Side-chain swaps in a minibinder against a polyprenyl synthetase family protein

The starting design is a 70-residue minibinder whose three helices sit against a mostly helical patch of a polyprenyl synthetase family protein from an Anaerolineae bacterium. All structures and binding effects here are inferred by computation, not observed in experiments.

Target sequence, possibly one domain of the protein: MNTAQSLEAVEQAMYQAIDSDVSVLRDASSHILQAGGKRIRPRLVLLACEAAGGKDLARVIPVAAAVELVHTASVVHDDINDHGVMRRGRPSVNSIWGRTFALLTGDFLFTCVYSLMAPYKDLNIILSDETTA

Starting binder: QDIIEVVFILAILLDKLIDALERRDDDDDDDEDGDRVIKMLIDEAVDLLSKYGGGAEKFVKDLFKLIRNN

Structure prediction before any mutation:
């Protein structure tokens, strides 16, 4: 995959991860992702893969998606704590859906991160061992 | 899987680097501590790549190109 194809795959992975049966969580998550951003963090993951000698960027697409979703969740929680009503020229999640649901959306995004990382057996086992106890 | 683990660790270091750079842009104060953190994070990423056998010079060049374009 080239860089442009990899970034498109990251977008698809993020939207697949947030595709919940609970439509309001999906809609709130989509609202944040649609606000855009430079996607610097996915680009960093791809750069790190190349620097480490990796030729197949497809292997790190879930990592790139996960890192962006962690950032997105942090933004949602920061806007709640800071009473932010605008984010990149759009209403914040807490201003549209209220504080309680914005909190749930941020927490939902973190659960999406674990889902994206699940295929990495050894790394995911290390990161999530405490969840099965 | 060595490469996935290295990429994950690098991604964490570089995410902290981006956060530090974003604070620099919004900060009205001179911040020598912020500059020290940025240098330390770059040095740690370079050290990790060197131990893994990766190309540290190309990495730094590509990293700064990415930051400049964003």
């Amino acid at each position: 995959m080239n860089t442009a194809q990899s970034l498109e795959a990251v977008e698809q992975a993020m939207y697949q991860a947030i595709d919940s049966d609970v439509s309001v969580l999906r809609d709130a998550s989509s609202h944040i992702l649609q606000a855009g951003g430079k996607r610097i963090r996915p680009r960093l993951v791809l750069l790190a893969c190349e620097a480490a000698g990796g030729k197949d960027l497809a292997r790190v697409i879930p990592v790139a998606a996960a890192v962006e979703l962690v950032h997105t969740a942090s933004v949602v929680h920061d806007d709640i704590n800071d009473h932010g009503v605008m984010r990149r020229g759009r209403p914040s999640v807490n201003s549209i859906w209220g504080r309680t649901f914005a909190l749930l959306t941020g927490d939902f995004l973190f659960t999406c991160v674990y889902s994206l990382m699940a295929p990495y057996k050894d790394l995911n086992i290390i990161l999530s061992d405490e969840t099965t106890a | 899987q060595d490469i996935i683990e290295v990429v994950f660790i690098l991604a964490i270091l570089l995410d902290k680097l981006i956060d530090a750079l974003e604070r620099r842009d919004d900060d009205d104060d001179d911040d020598e501590d912020g500059d020290r953190v940025i240098k330390m994070l770059i040095d740690e990423a370079v050290d990790l790549l060197s131990k893994y056998g990766g190309g540290a010079e190309k990495f730094v060049k590509d990293l700064f190109k990415l930051i400049r374009n964003n």

Helix 1 supplies much of the interface. The binder's Ile3, Val7 and Leu10 cover a patch of small target residues, including Ala48, Cys49 and Ala52, while its Ile4 and Phe8 reach target Tyr120 and Met117. Further along, binder Leu14 and Ile18 meet target Leu44, and binder Asp15 and Asp19 form salt bridges with target Arg41. Helix 2 rests on target Ala51 and Ala52, and helix 3 runs past target Leu47 and Arg43. Each variant is built on the template, meaning the best design so far.

Variant 1. I3V shortens a helix 1 side chain that rests on target Ala52. Computed binding is essentially unchanged, and the template keeps Ile3. Val3 touches target Gly54 instead, while binder Val6 picks up Ala52 and binder Tyr52 loses it. The contacts seem to be redistributed with little net effect.

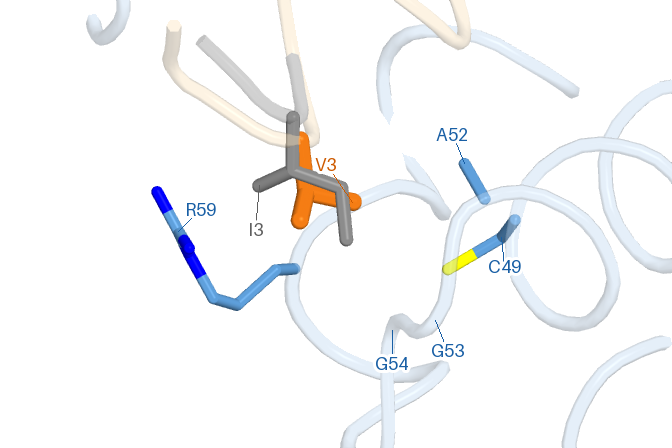
I3V beside target Cys49, Ala52 and Gly54, with the old side chain in gray, the new one in orange and target residues in blue. In every panel, a dashed line is a polar contact in that particular model; the text counts only contacts that most of the models share.

Variant 2. I4W/F8Y/L14G changes helix 1, where Ile4 touches target Arg59 and Tyr120, Phe8 touches target Met117, and Leu14 touches target Leu44. The combination is predicted to bind more weakly and is dropped. No reliable bound arrangement emerges. Extra bulk at 4, a hydroxyl at 8 or the missing side chain at 14 could each be responsible.

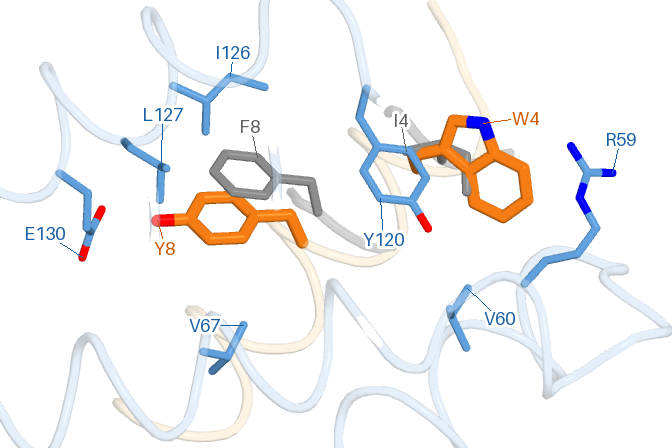
I4W and F8Y with target residues including Arg59, Val60, Val67 and Tyr120.

Variant 3. V7P replaces the helix 1 valine lying among target Ala48, Cys49 and Val60. Computed binding goes down sharply, so Val7 stays. The binder can no longer be placed with confidence. Proline lacks the backbone NH needed for helical hydrogen bonding, and it probably distorts the main contact helix.

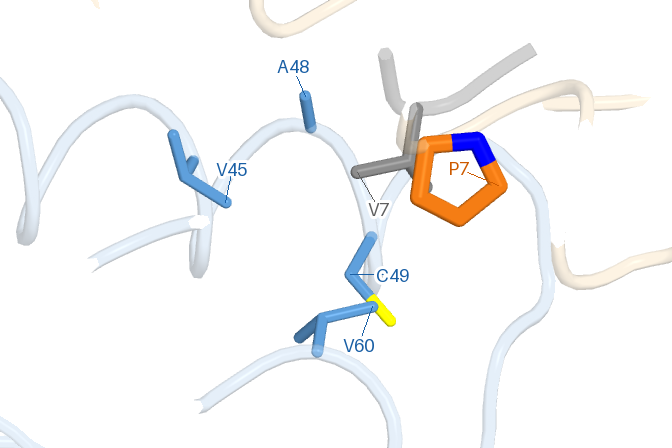
V7P among target Val45, Ala48, Cys49 and Val60.

Variant 4. L14M/Y52F/L63R alters each helix: Leu14 contacts target Leu44, Tyr52 contacts target Ala52, and Leu63 only grazes target Leu44 and Leu47. By the model, this variant is much less likely to bind, and the template stands. With no dependable complex to inspect, the cause is uncertain. Arginine's charge near two target leucines is a reasonable suspect, but the swaps are not separated.

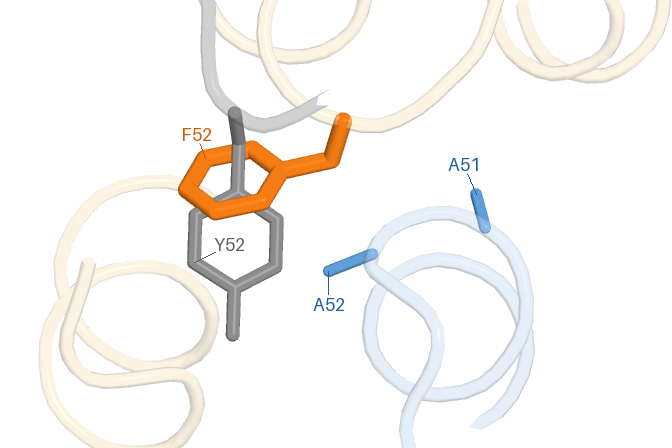
Y52F next to target Ala51 and Ala52.

Variant 5. D62W puts a large aromatic on helix 3, where aspartate lies against target Leu47. The swap is expected to hurt badly and is discarded. The model finds no convincing way to seat this binder. A hydrophobic neighbor does not guarantee space for an indole ring, and the site may simply be too tight.

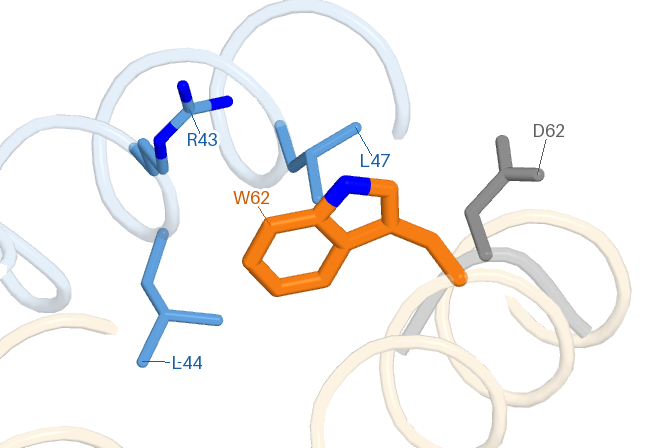
D62W with target Arg43, Leu44 and Leu47.

Variant 6. D15W replaces a helix 1 aspartate that both leans on target Arg41 and forms a salt bridge with it. Computed binding goes down, and the template keeps Asp15. The new contacts are too uncertain to read. Tryptophan probably adds awkward bulk while removing an oxygen partner for the arginine.

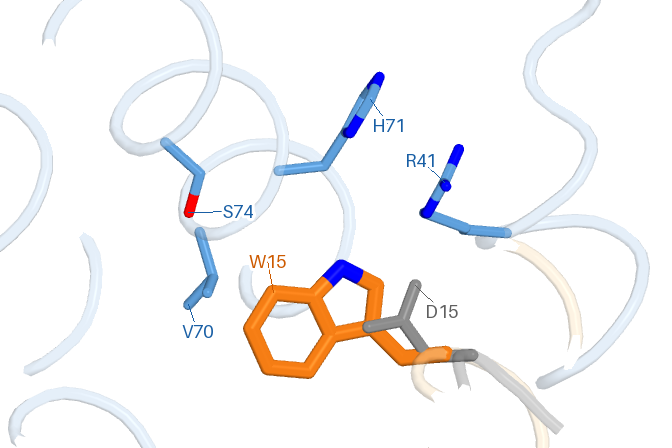
D15W near target Arg41, Val70, His71 and Ser74.

Variant 7. L66F enlarges a helix 3 residue that touches target Arg43 and Leu44. Predicted binding holds level, so Leu66 remains. The ring keeps both partners and reaches target Ile40, but binder Asn70 stops resting against target Lys38 and Ile40. The gain and loss plausibly cancel.

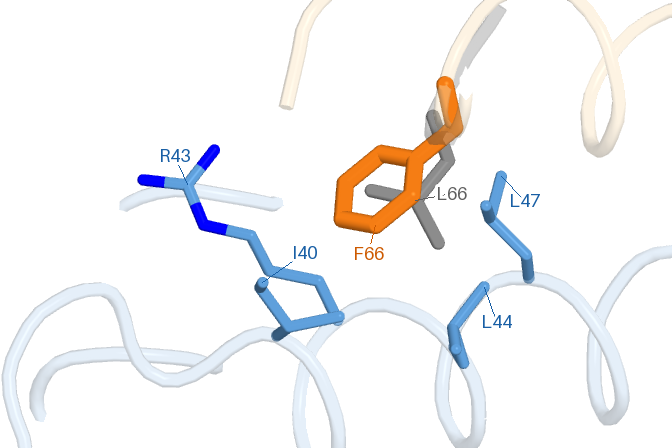
L66F alongside target Ile40, Arg43, Leu44 and Leu47.

Variant 8. F59I exchanges the helix 3 ring covering target Leu47 and Ala51 for a branched aliphatic side chain. This design is predicted to bind far more weakly, and Phe59 is retained. No trustworthy complex results. Isoleucine is also hydrophobic, so the likely loss is the reach and flat face with which phenylalanine spans those residues.

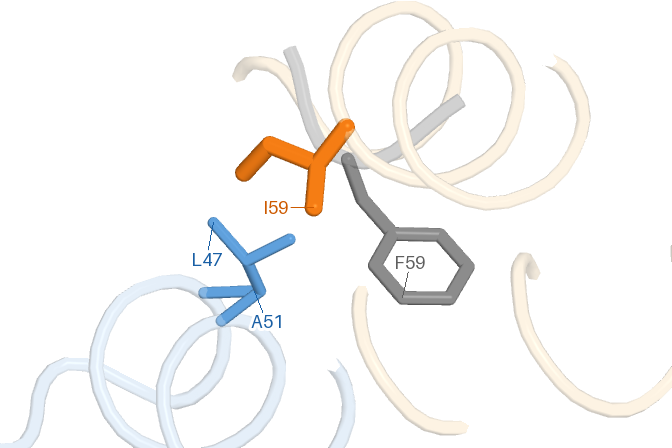
F59I facing target Leu47 and Ala51.

Variant 9. Y52N puts a small polar residue on helix 2, where tyrosine leans on target Ala52. Computed binding goes up, and this becomes the template. Asn52 hardly reaches the alanine, so the contacts do not explain the gain. Perhaps removing the ring lets the surrounding helices settle more comfortably.

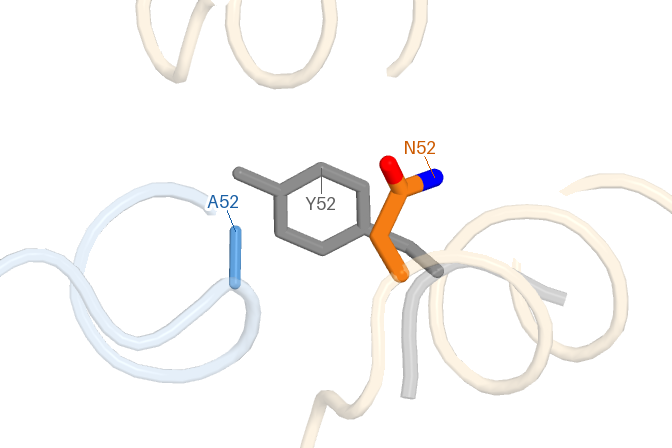
Y52N beside target Ala52.

Variant 10. A11G removes a methyl group from helix 1 that only brushes target Val45 and Val67. The modelled interface improves greatly, and the swap joins Y52N in the template. Gly11 itself still makes little contact, but binder Phe8 gains target Val63 and Val67, and binder Ile12 gains target Val70. Glycine usually costs helix stability. Here it may repay that cost by letting the helix approach more closely, bringing its neighbors onto a hydrophobic row of valines.

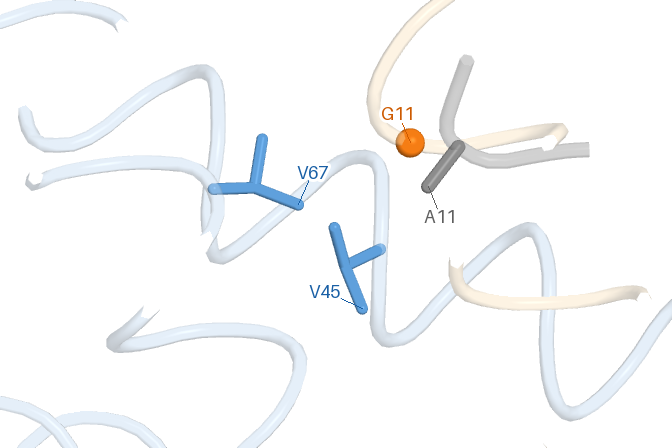
A11G opposite target Val45 and Val67.

Variant 11. D62E lengthens the helix 3 acid next to target Leu47 by one methylene. The modelled interface deteriorates, so Asp62 stays. Glu62 still touches Leu47, and the contacts offer no clear explanation. Together with the tryptophan result, this suggests that position 62 prefers a short side chain.

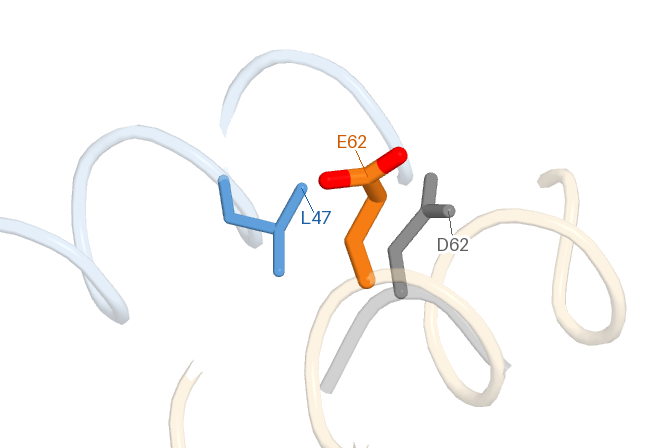
D62E against target Leu47.

Variant 12. L63E introduces an acid on helix 3, where the current template's leucine sits against target Leu44. Computed binding falls steeply, and the swap is left behind. The binder's placement becomes unreliable. Burying a charge among nonpolar residues is costly and could disturb either the interface or the binder's own fold, an explanation that also fits the earlier variant containing L63R.

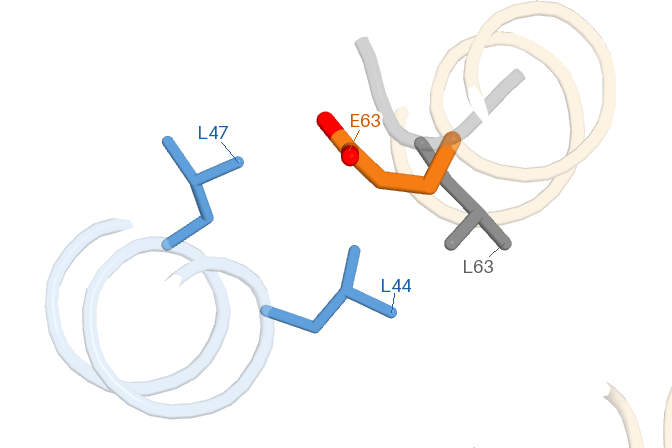
L63E near target Leu44 and Leu47.

Variant 13. I4V/D15S/L63M changes Ile4, now touching target Tyr120; Asp15, paired with target Arg41; and Leu63, against target Leu44. The variant is predicted to bind more tightly, and all three swaps enter the template. Val4 touches target Arg59 as well as Tyr120, Ser15 stays against Arg41 and hydrogen bonds to it, and Met63 keeps the Leu44 contact. Binder Gly55 loses a backbone hydrogen bond to target Ala51, and binder Leu66 loses Leu44. No single swap can take the credit. Serine may suffice because binder Asp19 still supplies a salt bridge to Arg41, while methionine keeps position 63 nonpolar.

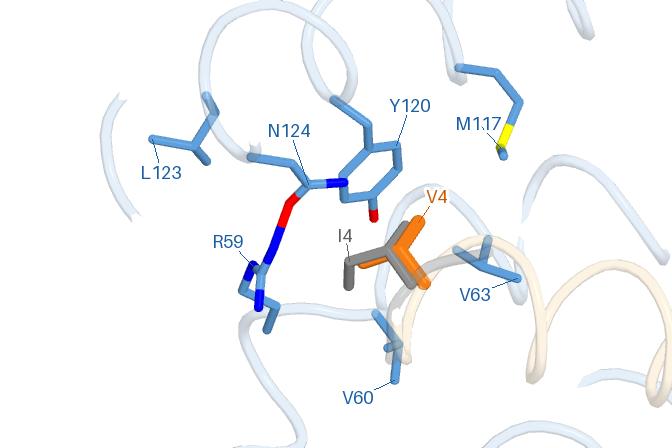
I4V with target residues including Arg59, Val60, Met117 and Tyr120.

Variant 14. I18V trims a helix 1 residue that contacts target Ile40, Arg41 and Leu44. There is no appreciable change in computed binding, and Ile18 is kept. Val18 holds the first two partners but loses Leu44. That contact may be dispensable because binder Leu14 and Met63 also cover it.

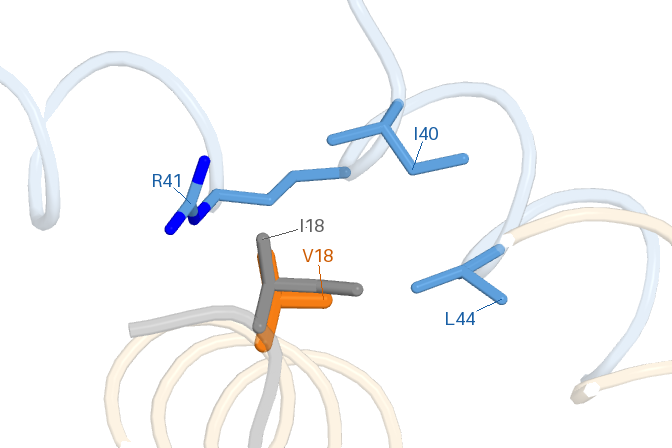
I18V beside target Ile40, Arg41 and Leu44.

Variant 15. F8I replaces the helix 1 ring that now lies on target Val63, Val67 and Met117. By the model, binding is about as likely as before, and the template keeps Phe8. Ile8 retains Val63 and Met117 but loses Val67, and binder Ile12 leaves target Val70. Elsewhere, binder Glu22 forms a salt bridge with target Arg41, and binder Ile3 and Asn70 gain contacts with target Gly54 and Lys38, respectively. These additions may offset the thinner coverage of the valines.

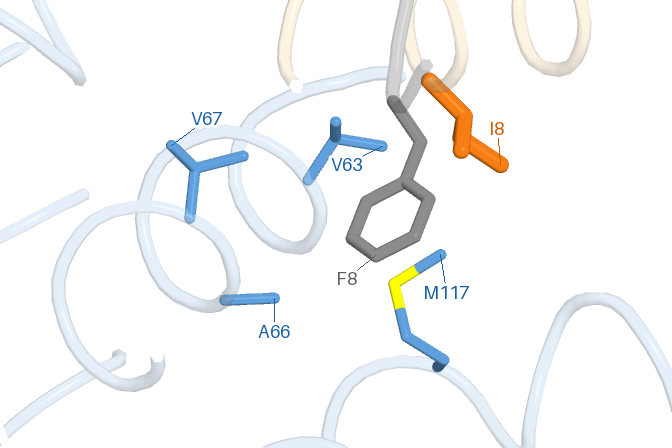
F8I among target Val63, Ala66, Val67 and Met117.

Variant 16. L14I moves the branch point of a helix 1 side chain resting on target Leu44. The swap is expected neither to help nor to hurt and is not adopted. Ile14 keeps Leu44, binder Leu66 and Ile67 also reach it, and binder Ile3 meets target Gly54. Either isomer seems adequate, and the added contacts bring no evident advantage.

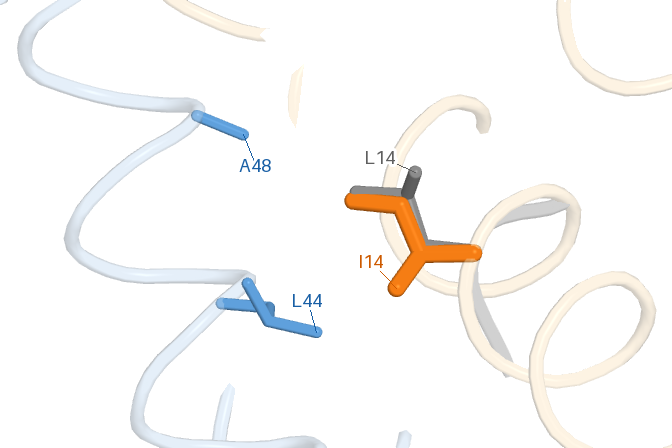
L14I with target Leu44 and Ala48.

Variant 17. L66I makes the same exchange on helix 3, where leucine currently touches target Ile40 and Arg43. Computed binding stays about where it was, as does the template's leucine. Ile66 keeps Arg43 and trades Ile40 for target Leu44 and Leu47. As with phenylalanine earlier, the site appears to accept different hydrophobic shapes.

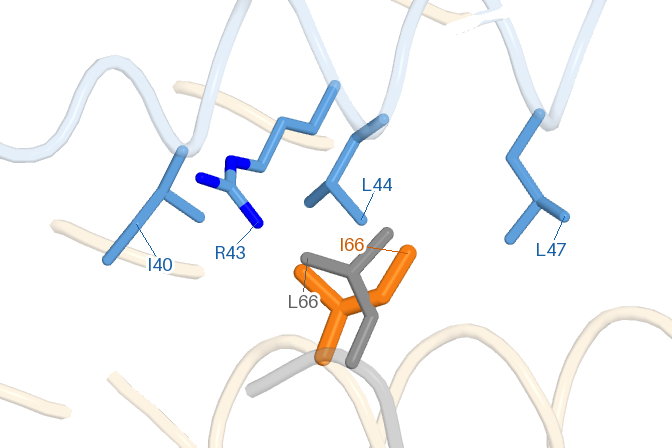
L66I alongside target Ile40, Arg43, Leu44 and Leu47.

Variant 18. V4I restores the original helix 1 residue where valine contacts target Arg59 and Tyr120. Predicted affinity is much the same, so Val4 remains. Ile4 touches the same two partners. This reversal suggests that the gain in variant 13 owes more to D15S, L63M or both than to I4V.

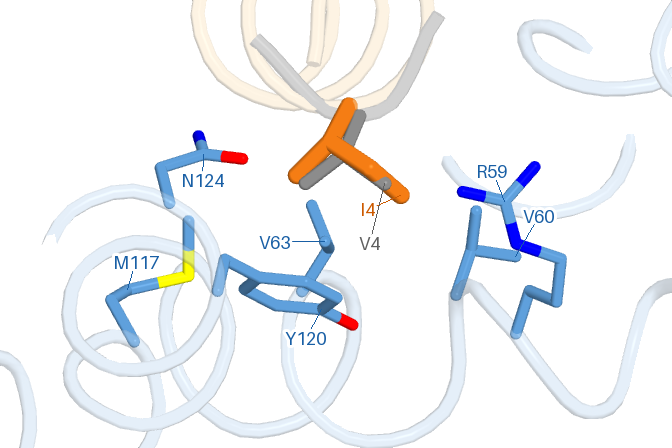
V4I with target residues including Arg59, Val63, Met117 and Tyr120.

The best design overall is variant 13, which carries I4V/A11G/D15S/Y52N/L63M relative to the start. It is predicted to bind much more tightly than the starting design, and its interface is modelled with confidence.

Final binder: QDIVEVVFILGILLSKLIDALERRDDDDDDDEDGDRVIKMLIDEAVDLLSKNGGGAEKFVKDMFKLIRNN

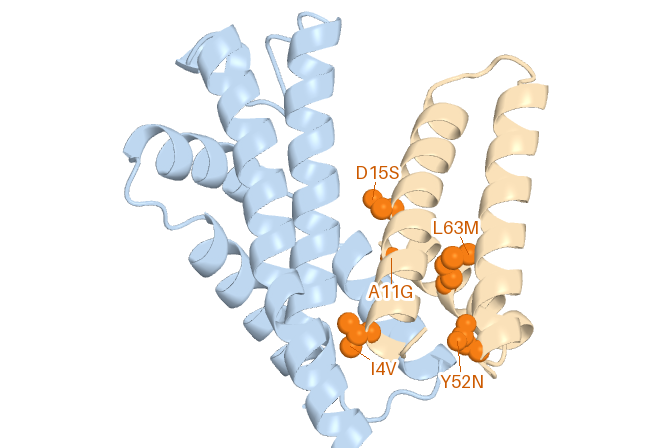
The whole final complex, with the target in pale blue, the binder in pale orange and side chains that differ from the start as orange spheres.

For this target, the predictions favor a closely fitting, mostly hydrophobic helix 1. Binder Val7, Leu10, Leu14 and Ile18 cover the target stretch from Ile40 to Cys49, while binder Phe8 and Ile12 cover target Val63, Val67 and Val70. Glycine at binder position 11 gives the clearest single gain, apparently by making room for that fit. Target Arg41 is well served by compact polar partners, here binder Ser15 and Asp19.

On the binder's other helices, the predictions favor asparagine over tyrosine at 52, an aromatic ring at 59 across target Leu47, Ala48 and Ala51, a short aspartate at 62, and a nonpolar residue at 63 against target Leu44. Binder positions 3, 4, 8, 14, 18 and 66 tolerate modest hydrophobic exchanges without a computed gain. The model argues against proline at 7, tryptophan at 15, isoleucine in place of the ring at 59, a longer side chain at 62 and a charge at 63.